Seeking a nanobody for a bacterial YCII-related domain-containing protein

The target, a bacterial YCII-related domain-containing protein: MLHVVIAHDGTAPGTFERRMKIRPDHMAQGEKMMDAGQFLFGGAIIDGAGKLAGGVLIVDFDSREEIDEWLQEEPYILHKVWDRVEVHPFLVPPQFLSLLPKYAEVSV

The starting nanobody, numbered sequentially along its chain: QLQLVESGGGLVQAGGSMRLSCAASGTTSKNTVGWHRQAPGKQRELVAKIYKEDPWYDDSVKGRFTISRDNTKNTVYLQMNSLKVEDTAVYYCAALVSKYTVRFYWGQGTQVTVSS

Co-folded model of the target and the binder:
Amino acid sequence: MLHVVIAHDGTAPGTFERRMKIRPDHMAQGEKMMDAGQFLFGGAIIDGAGKLAGGVLIVDFDSREEIDEWLQEEPYILHKVWDRVEVHPFLVPPQFLSLLPKYAEVSV
Amino acid sequence: QLQLVESGGGLVQAGGSMRLSCAASGTTSKNTVGWHRQAPGKQRELVAKIYKEDPWYDDSVKGRFTISRDNTKNTVYLQMNSLKVEDTAVYYCAALVSKYTVRFYWGQGTQVTVSS
Repeated sequence: MLHVVIAHDGTAPGTFERRMKIRPDHMAQGEKMMDAGQFLFGGAIIDGAGKLAGGVLIVDFDSREEIDEWLQEEPYILHKVWDRVEVHPFLVPPQFLSLLPKYAEVSV
Repeated sequence: QLQLVESGGGLVQAGGSMRLSCAASGTTSKNTVGWHRQAPGKQRELVAKIYKEDPWYDDSVKGRFTISRDNTKNTVYLQMNSLKVEDTAVYYCAALVSKYTVRFYWGQGTQVTVSS
């Protein structure tokens, strides 16, 4: 099941420093999800000054419960780097779906 | 709405021990529950958390603090041993809810003061 996750960094003082401290844990979580086929695409949100301010992830889990399990352990959520997180069911039109590695046409 | 109440804080001598409790108004068995602390003039920071039966500790407290949960009482505990003056802070319990919205529910905090 495809979902889009839209996360925004907090604006409290020290949040960016905390992002940099926690980033290795966040990246390790992302790598596990990529290896499991659960994290298909994403990037950082950049603010008007060019500073990292959030993230967008296209995720693919078998259920919402599996998404909840990830969110319960996501380092940026737990350490309050991400202050606001939205999770929405997500539809990728067929013409774009083949651009995702998991759904790329298999050569047989 | 989920409510959290901390208890067990107070004054303790350096090297002493203290146990904090976080009682929830409903089940948190599927939630990460964490202890955050805020020293004067510092940021509130996560020091320990538990998800299901899997604990995590910040390096500053590893080997001294133990987090545990009793799902039959909807309560999470923080056992703090070998306390240092640097552990002085307001300690907040927080539960992460992600089922319909992603948000933290916070307790009001409990003061822990470690005297030399």

All structures and binding outcomes here are computed, and none is measured by experiment.

1. Q: In the binder's CDR3, K99 grazes target R64 and D68, while T101 has no stable contact. What do K99G and T101I do? A: Predicted affinity rises, and this candidate becomes the working design. G99 makes a backbone hydrogen bond to R64, and I101 rests against target E86. Binder Y100 and V102 gain backbone-to-backbone bonds with target V87 and V85, suggesting that the swaps together let the loop pair with a target strand.

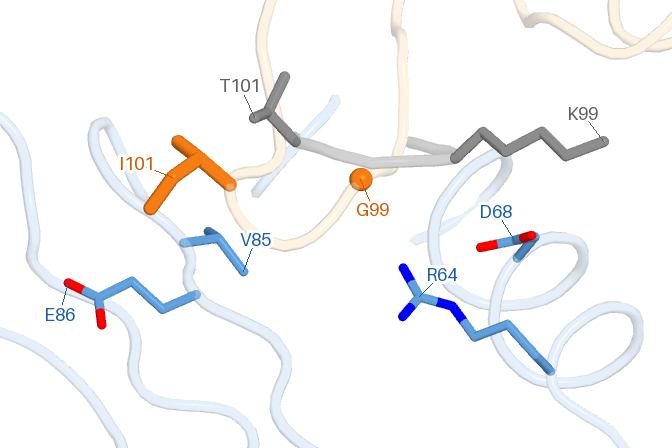
K99G and T101I, with old side chains gray, new ones orange, and target R64, D68, V85 and E86 blue. Throughout, dashed lines are the polar contacts of just the one model drawn; the description keeps to bonds found in a majority of the models.

2. Q: Binder Y100 bonds backbone to backbone with target V87. How does Y100N fare? A: It is predicted to bind better and is carried forward. N100 keeps the same bond, so the contacts do not explain the gain.

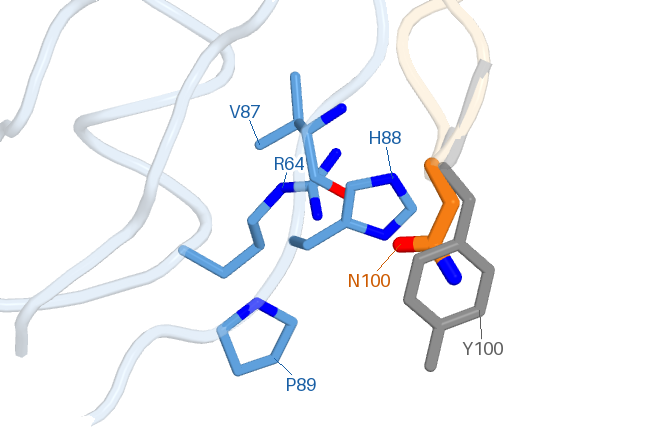
Y100N beside target R64, V87, H88 and P89.

3. Q: In CDR3, L96 lies against target Q72 and I77, and V102 against I77 and V85. What about L96I with V102I? A: The pair is predicted to diminish binding. I96 adds target L78, and I102 trades I77 for L71, while binder S98 loses its bond to target D68 and I101 leaves E86. The reshaped side chains may nudge their neighbours out of place.

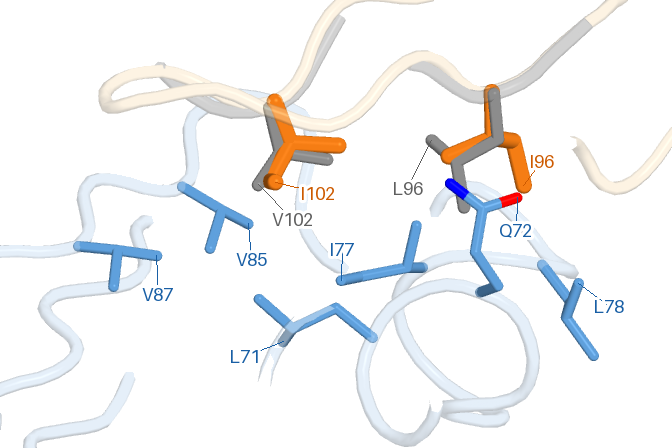
L96I and V102I among target L71, Q72, I77, L78 and V85.

4. Q: CDR3's F104 nestles against target I77, L78 and K80. What follows from F104W? A: Predicted affinity falls. W104 hydrogen-bonds to the I77 backbone but stops packing against that residue, and binder L46 loses target H79. The new bond may not repay the lost packing.

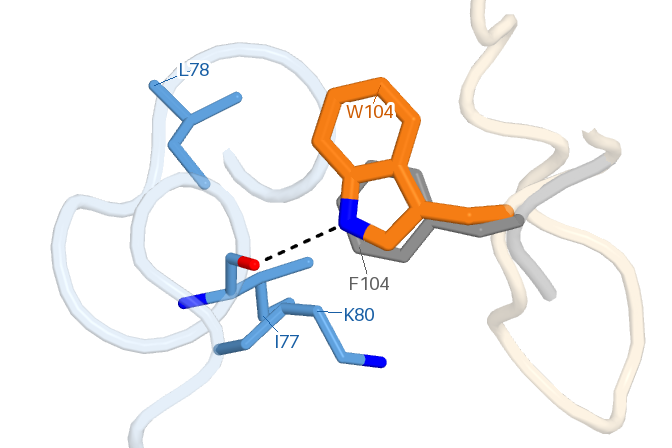
F104W beside target I77, L78 and K80.

5. Q: In CDR2, K52 forms a salt bridge with target E69, and W56 leans on target H79. What happens with K52G and W56S? A: The candidate is predicted to bind far worse, and it cannot be placed reliably on the target. Removing both a charge pair and an aromatic contact probably loosens CDR2's hold, though each swap's share is unknown.

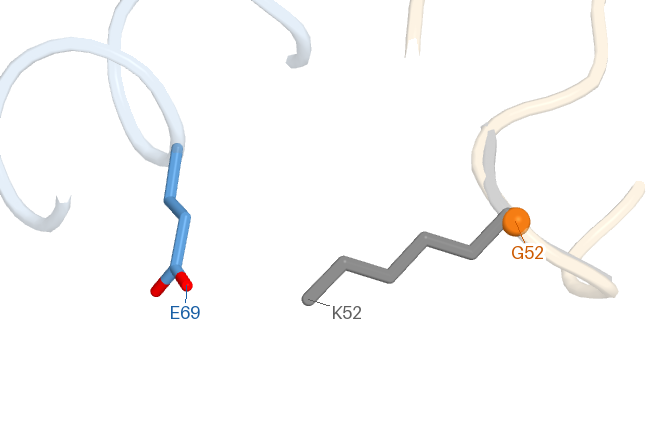
K52G overlaid on the earlier design's pose, near target E69.

6. Q: CDR2's Y51 contacts target E69, Q72 and E73, and binder I101 contacts target E86. How do Y51R and I101N fare? A: They are predicted to be deleterious. R51 adds salt bridges to both E69 and E73, but N101 only brushes target V85 and E86. Lost packing on the strand may outweigh the new charge pairs.

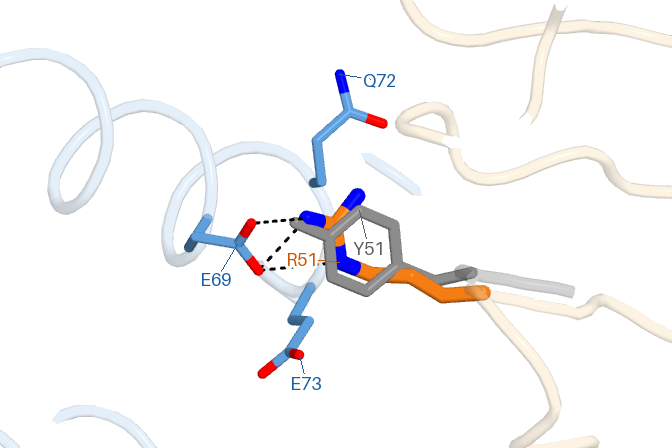
Y51R with target E69, Q72 and E73.

7. Q: CDR1's N31 skims target Q72, and binder F104 meets target I77, L78 and K80. What do N31L and F104W do together? A: The candidate is predicted to bind worse. L31 still hardly reaches Q72, while W104 bonds to the I77 backbone and packs only against L78. Leucine seems to add nothing that offsets the reduced packing.

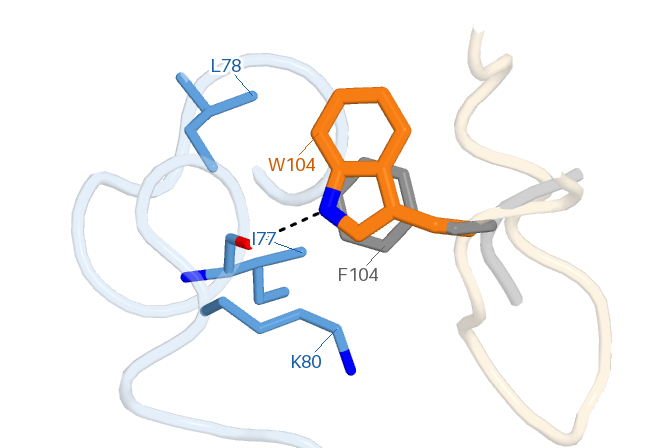
F104W near target I77, L78 and K80.

8. Q: CDR1's T32 hydrogen-bonds with target Q72 and touches L78, while CDR3's V97 grazes Q72. What about T32Y with V97S? A: Predicted affinity falls sharply, and no trustworthy pose emerges. Tyrosine may be too large for threonine's closely bonded niche, although V97S could also unsettle CDR3.

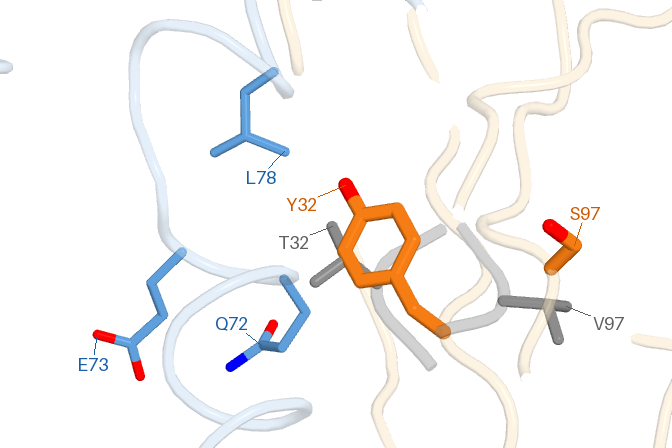
T32Y and V97S with target Q72, E73 and L78.

9. Q: Binder N100 pairs its backbone with target V87. What does N100L do? A: It is predicted to diminish binding. L100 keeps the bond and adds contact with target H88, so lost contacts are no explanation. Since tyrosine also trails asparagine, this position may prefer a small polar side chain.

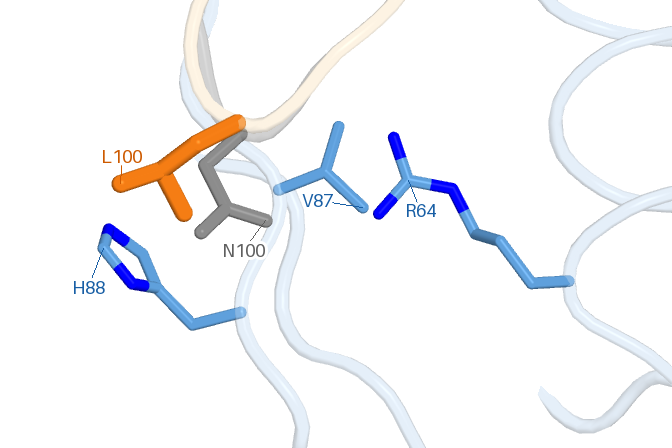
N100L beside target R64, V87 and H88.

10. Q: Binder F104 sits against target I77, L78 and K80. How does F104E fare? A: It is predicted to be strongly deleterious. E104 forms a salt bridge with K80 but gives up the ring's packing. A carboxylate is probably a poor partner for the greasy I77 and L78.

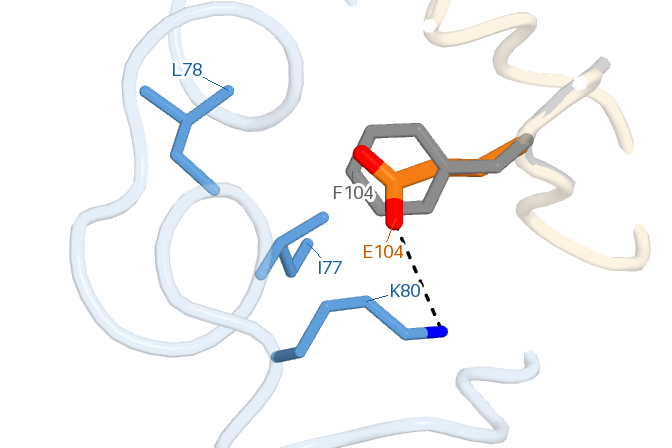
F104E with target I77, L78 and K80.

11. Q: Binder Y51 lies along target E69, Q72 and E73, and G99 bonds through its backbone to target R64. What follows from Y51R and G99K? A: Predicted affinity falls steeply. R51 forms salt bridges with E69 and E73 while losing its packing against E73, and K99 keeps the backbone bond. Lysine may restrict the loop or be repelled by R64, but neither swap is tested alone.

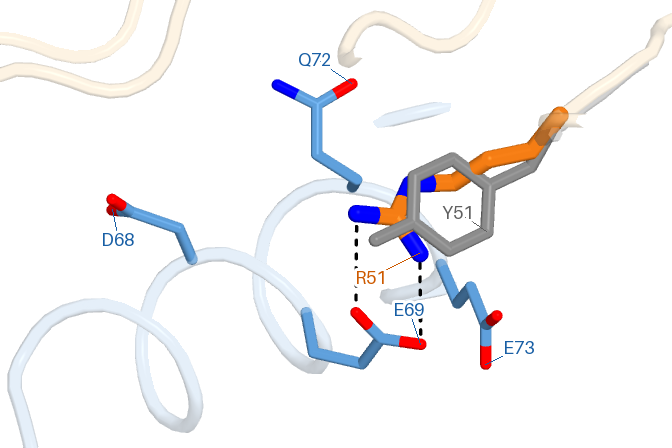
Y51R near target D68, E69, Q72 and E73.

12. Q: CDR3's S98 hydrogen-bonds to target D68 and Q72 and touches L71. What does S98L do? A: The candidate is predicted to bind much worse. L98 presses against all three residues without those hydrogen bonds, and binder V102 loses target I77. A small hydroxyl group apparently suits this spot on the helix better than hydrophobic bulk.

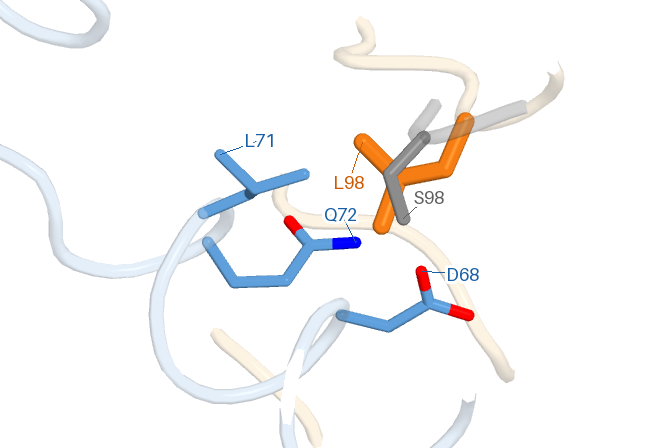
S98L among target D68, L71 and Q72.

13. Q: Binder L96 contacts target Q72 and I77, and N100 pairs with target V87. What happens with L96R and N100R? A: The swaps are predicted to diminish binding greatly, leaving no dependable pose to inspect. A long, charged side chain beside hydrophobic I77 is a plausible cause, though R100 may contribute.

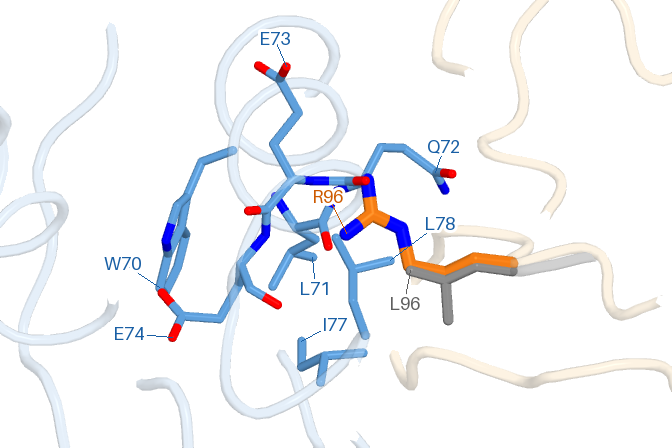
L96R overlaid on the earlier design's pose, near target L71, Q72, I77 and L78.

14. Q: Binder N31 only brushes target Q72, while F104 rests on target I77, L78 and K80. What about N31Y with F104W? A: The pair is predicted to boost binding and joins the working design. Y31 packs against Q72, and W104 touches L78 and bonds to the I77 backbone. Among other shifts, binder I101 gains target R84 and V102 gains L71, while S98 trades its bond to D68 for packing. Since F104W alone lowers predicted affinity, the credit likely goes to N31Y, whose ring covers Q72 as asparagine and leucine do not.

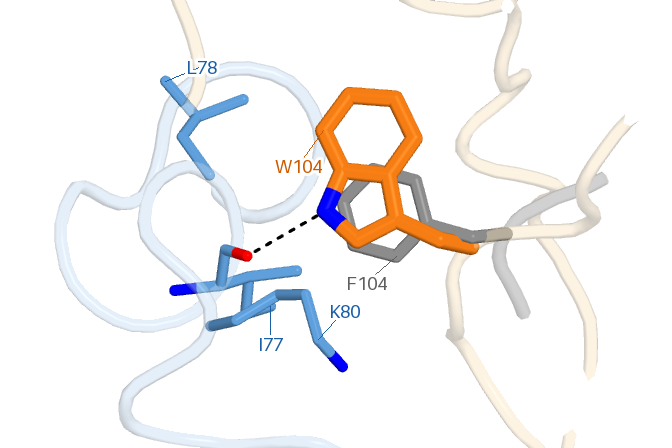
F104W alongside target I77, L78 and K80.

15. Q: In CDR3, S98 touches target D68 and bonds to Q72, while R103 skims target D83 and R84. How do S98T and R103E fare? A: Predicted affinity falls. T98 adds bonds to target R64 and D68, but E103 has no lasting contact, binder I101 loses R84, and binder W106 loses target K80. Those losses may outweigh the local gains, and either swap could be responsible.

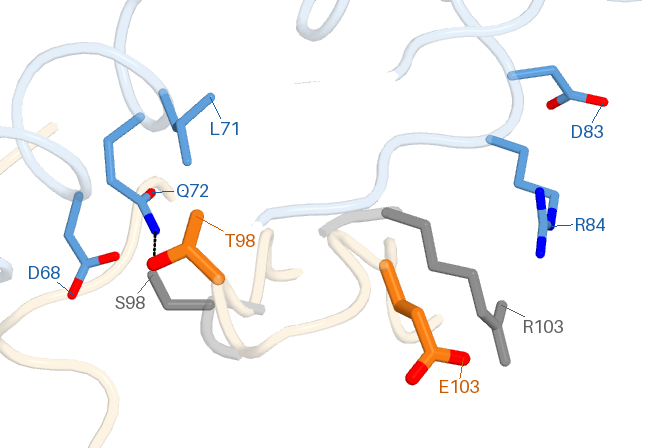
S98T and R103E with target D68, L71, Q72, D83 and R84.

16. Q: Binder W56 leans on target H79, and N100 pairs with target V87. What do W56V and N100Y do? A: The candidate is predicted to bind worse. V56 loses H79, Y100 keeps the backbone bond, and binder D54 comes near the like-charged target E73. Losing the tryptophan ring and restoring bulk at 100 may both carry a cost.

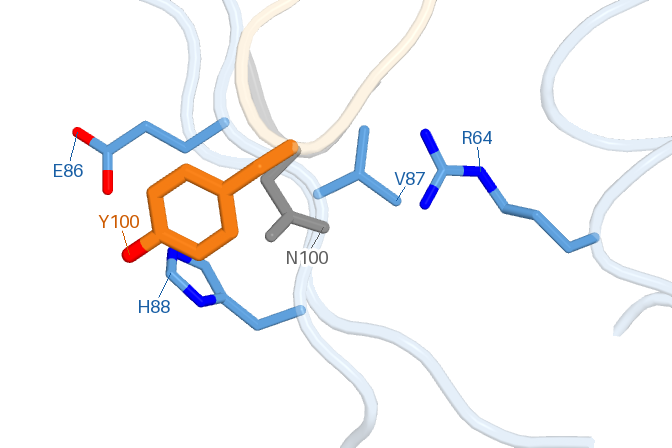
N100Y beside target R64, E86, V87 and H88.

17. Q: CDR2's P55 has no stable target contact, and binder N100 bonds to target V87. What follows from P55T and N100S? A: The pair is predicted to be neutral, so the working design stays. T55 remains out of contact, and S100 keeps the backbone bond, although binder L46 loses target H79 and D54 nears target E73. The result fits a preference for small polar residues at 100.

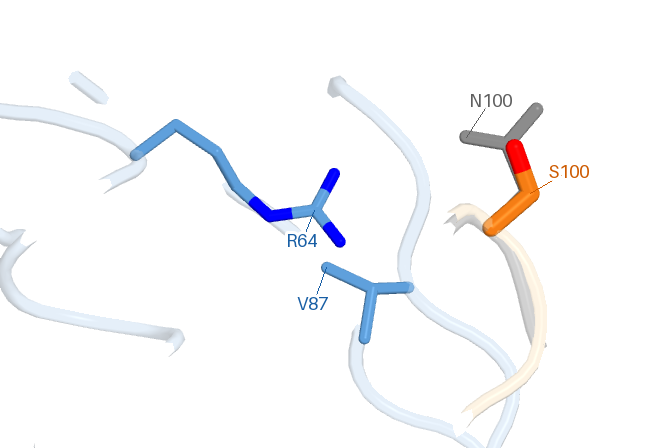
N100S near target R64 and V87.

The best design overall is candidate 14, which carries N31Y, K99G, Y100N, T101I and F104W. It has a confidently modelled interface and is predicted to bind far better than the start.

Its sequence: QLQLVESGGGLVQAGGSMRLSCAASGTTSKYTVGWHRQAPGKQRELVAKIYKEDPWYDDSVKGRFTISRDNTKNTVYLQMNSLKVEDTAVYYCAALVSGNIVRWYWGQGTQVTVSS

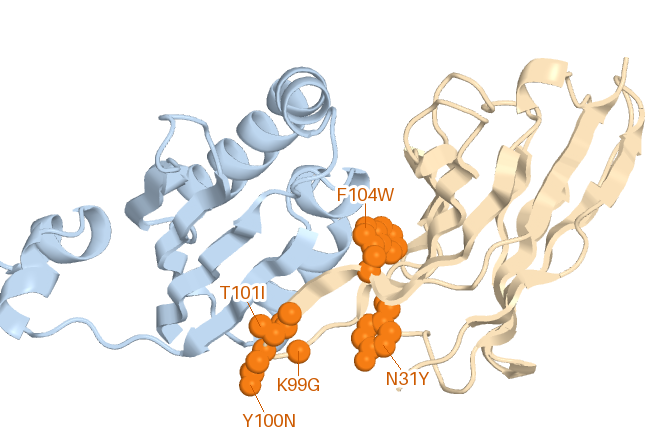
The whole final complex, with the target pale blue, the binder pale orange and the changed side chains as orange spheres.

What does this target want from a binder? The predictions favor a CDR3 whose backbone pairs with the target strand at V85 and V87, with glycine at binder position 99, a small polar residue at 100, isoleucine at 101 and valine at 102. Around target Q72, they favor tyrosine at binder position 31 and the small hydroxyl side chains of T32 and S98. The target patch from I77 to H79 is best served by binder L46, W56, L96 and an aromatic ring at 104, where tryptophan shows no advantage of its own over phenylalanine. Binder K49 and K52 complement the acidic target E73 and E69.

The predictions disfavor bulk at binder positions 98 and 100 and a negative charge at 104. Paired swaps also caution against enlarging T32, putting a charge at 96, or trimming K52 and W56. Extra salt bridges bring no predicted gain in the candidates that also give up hydrophobic packing.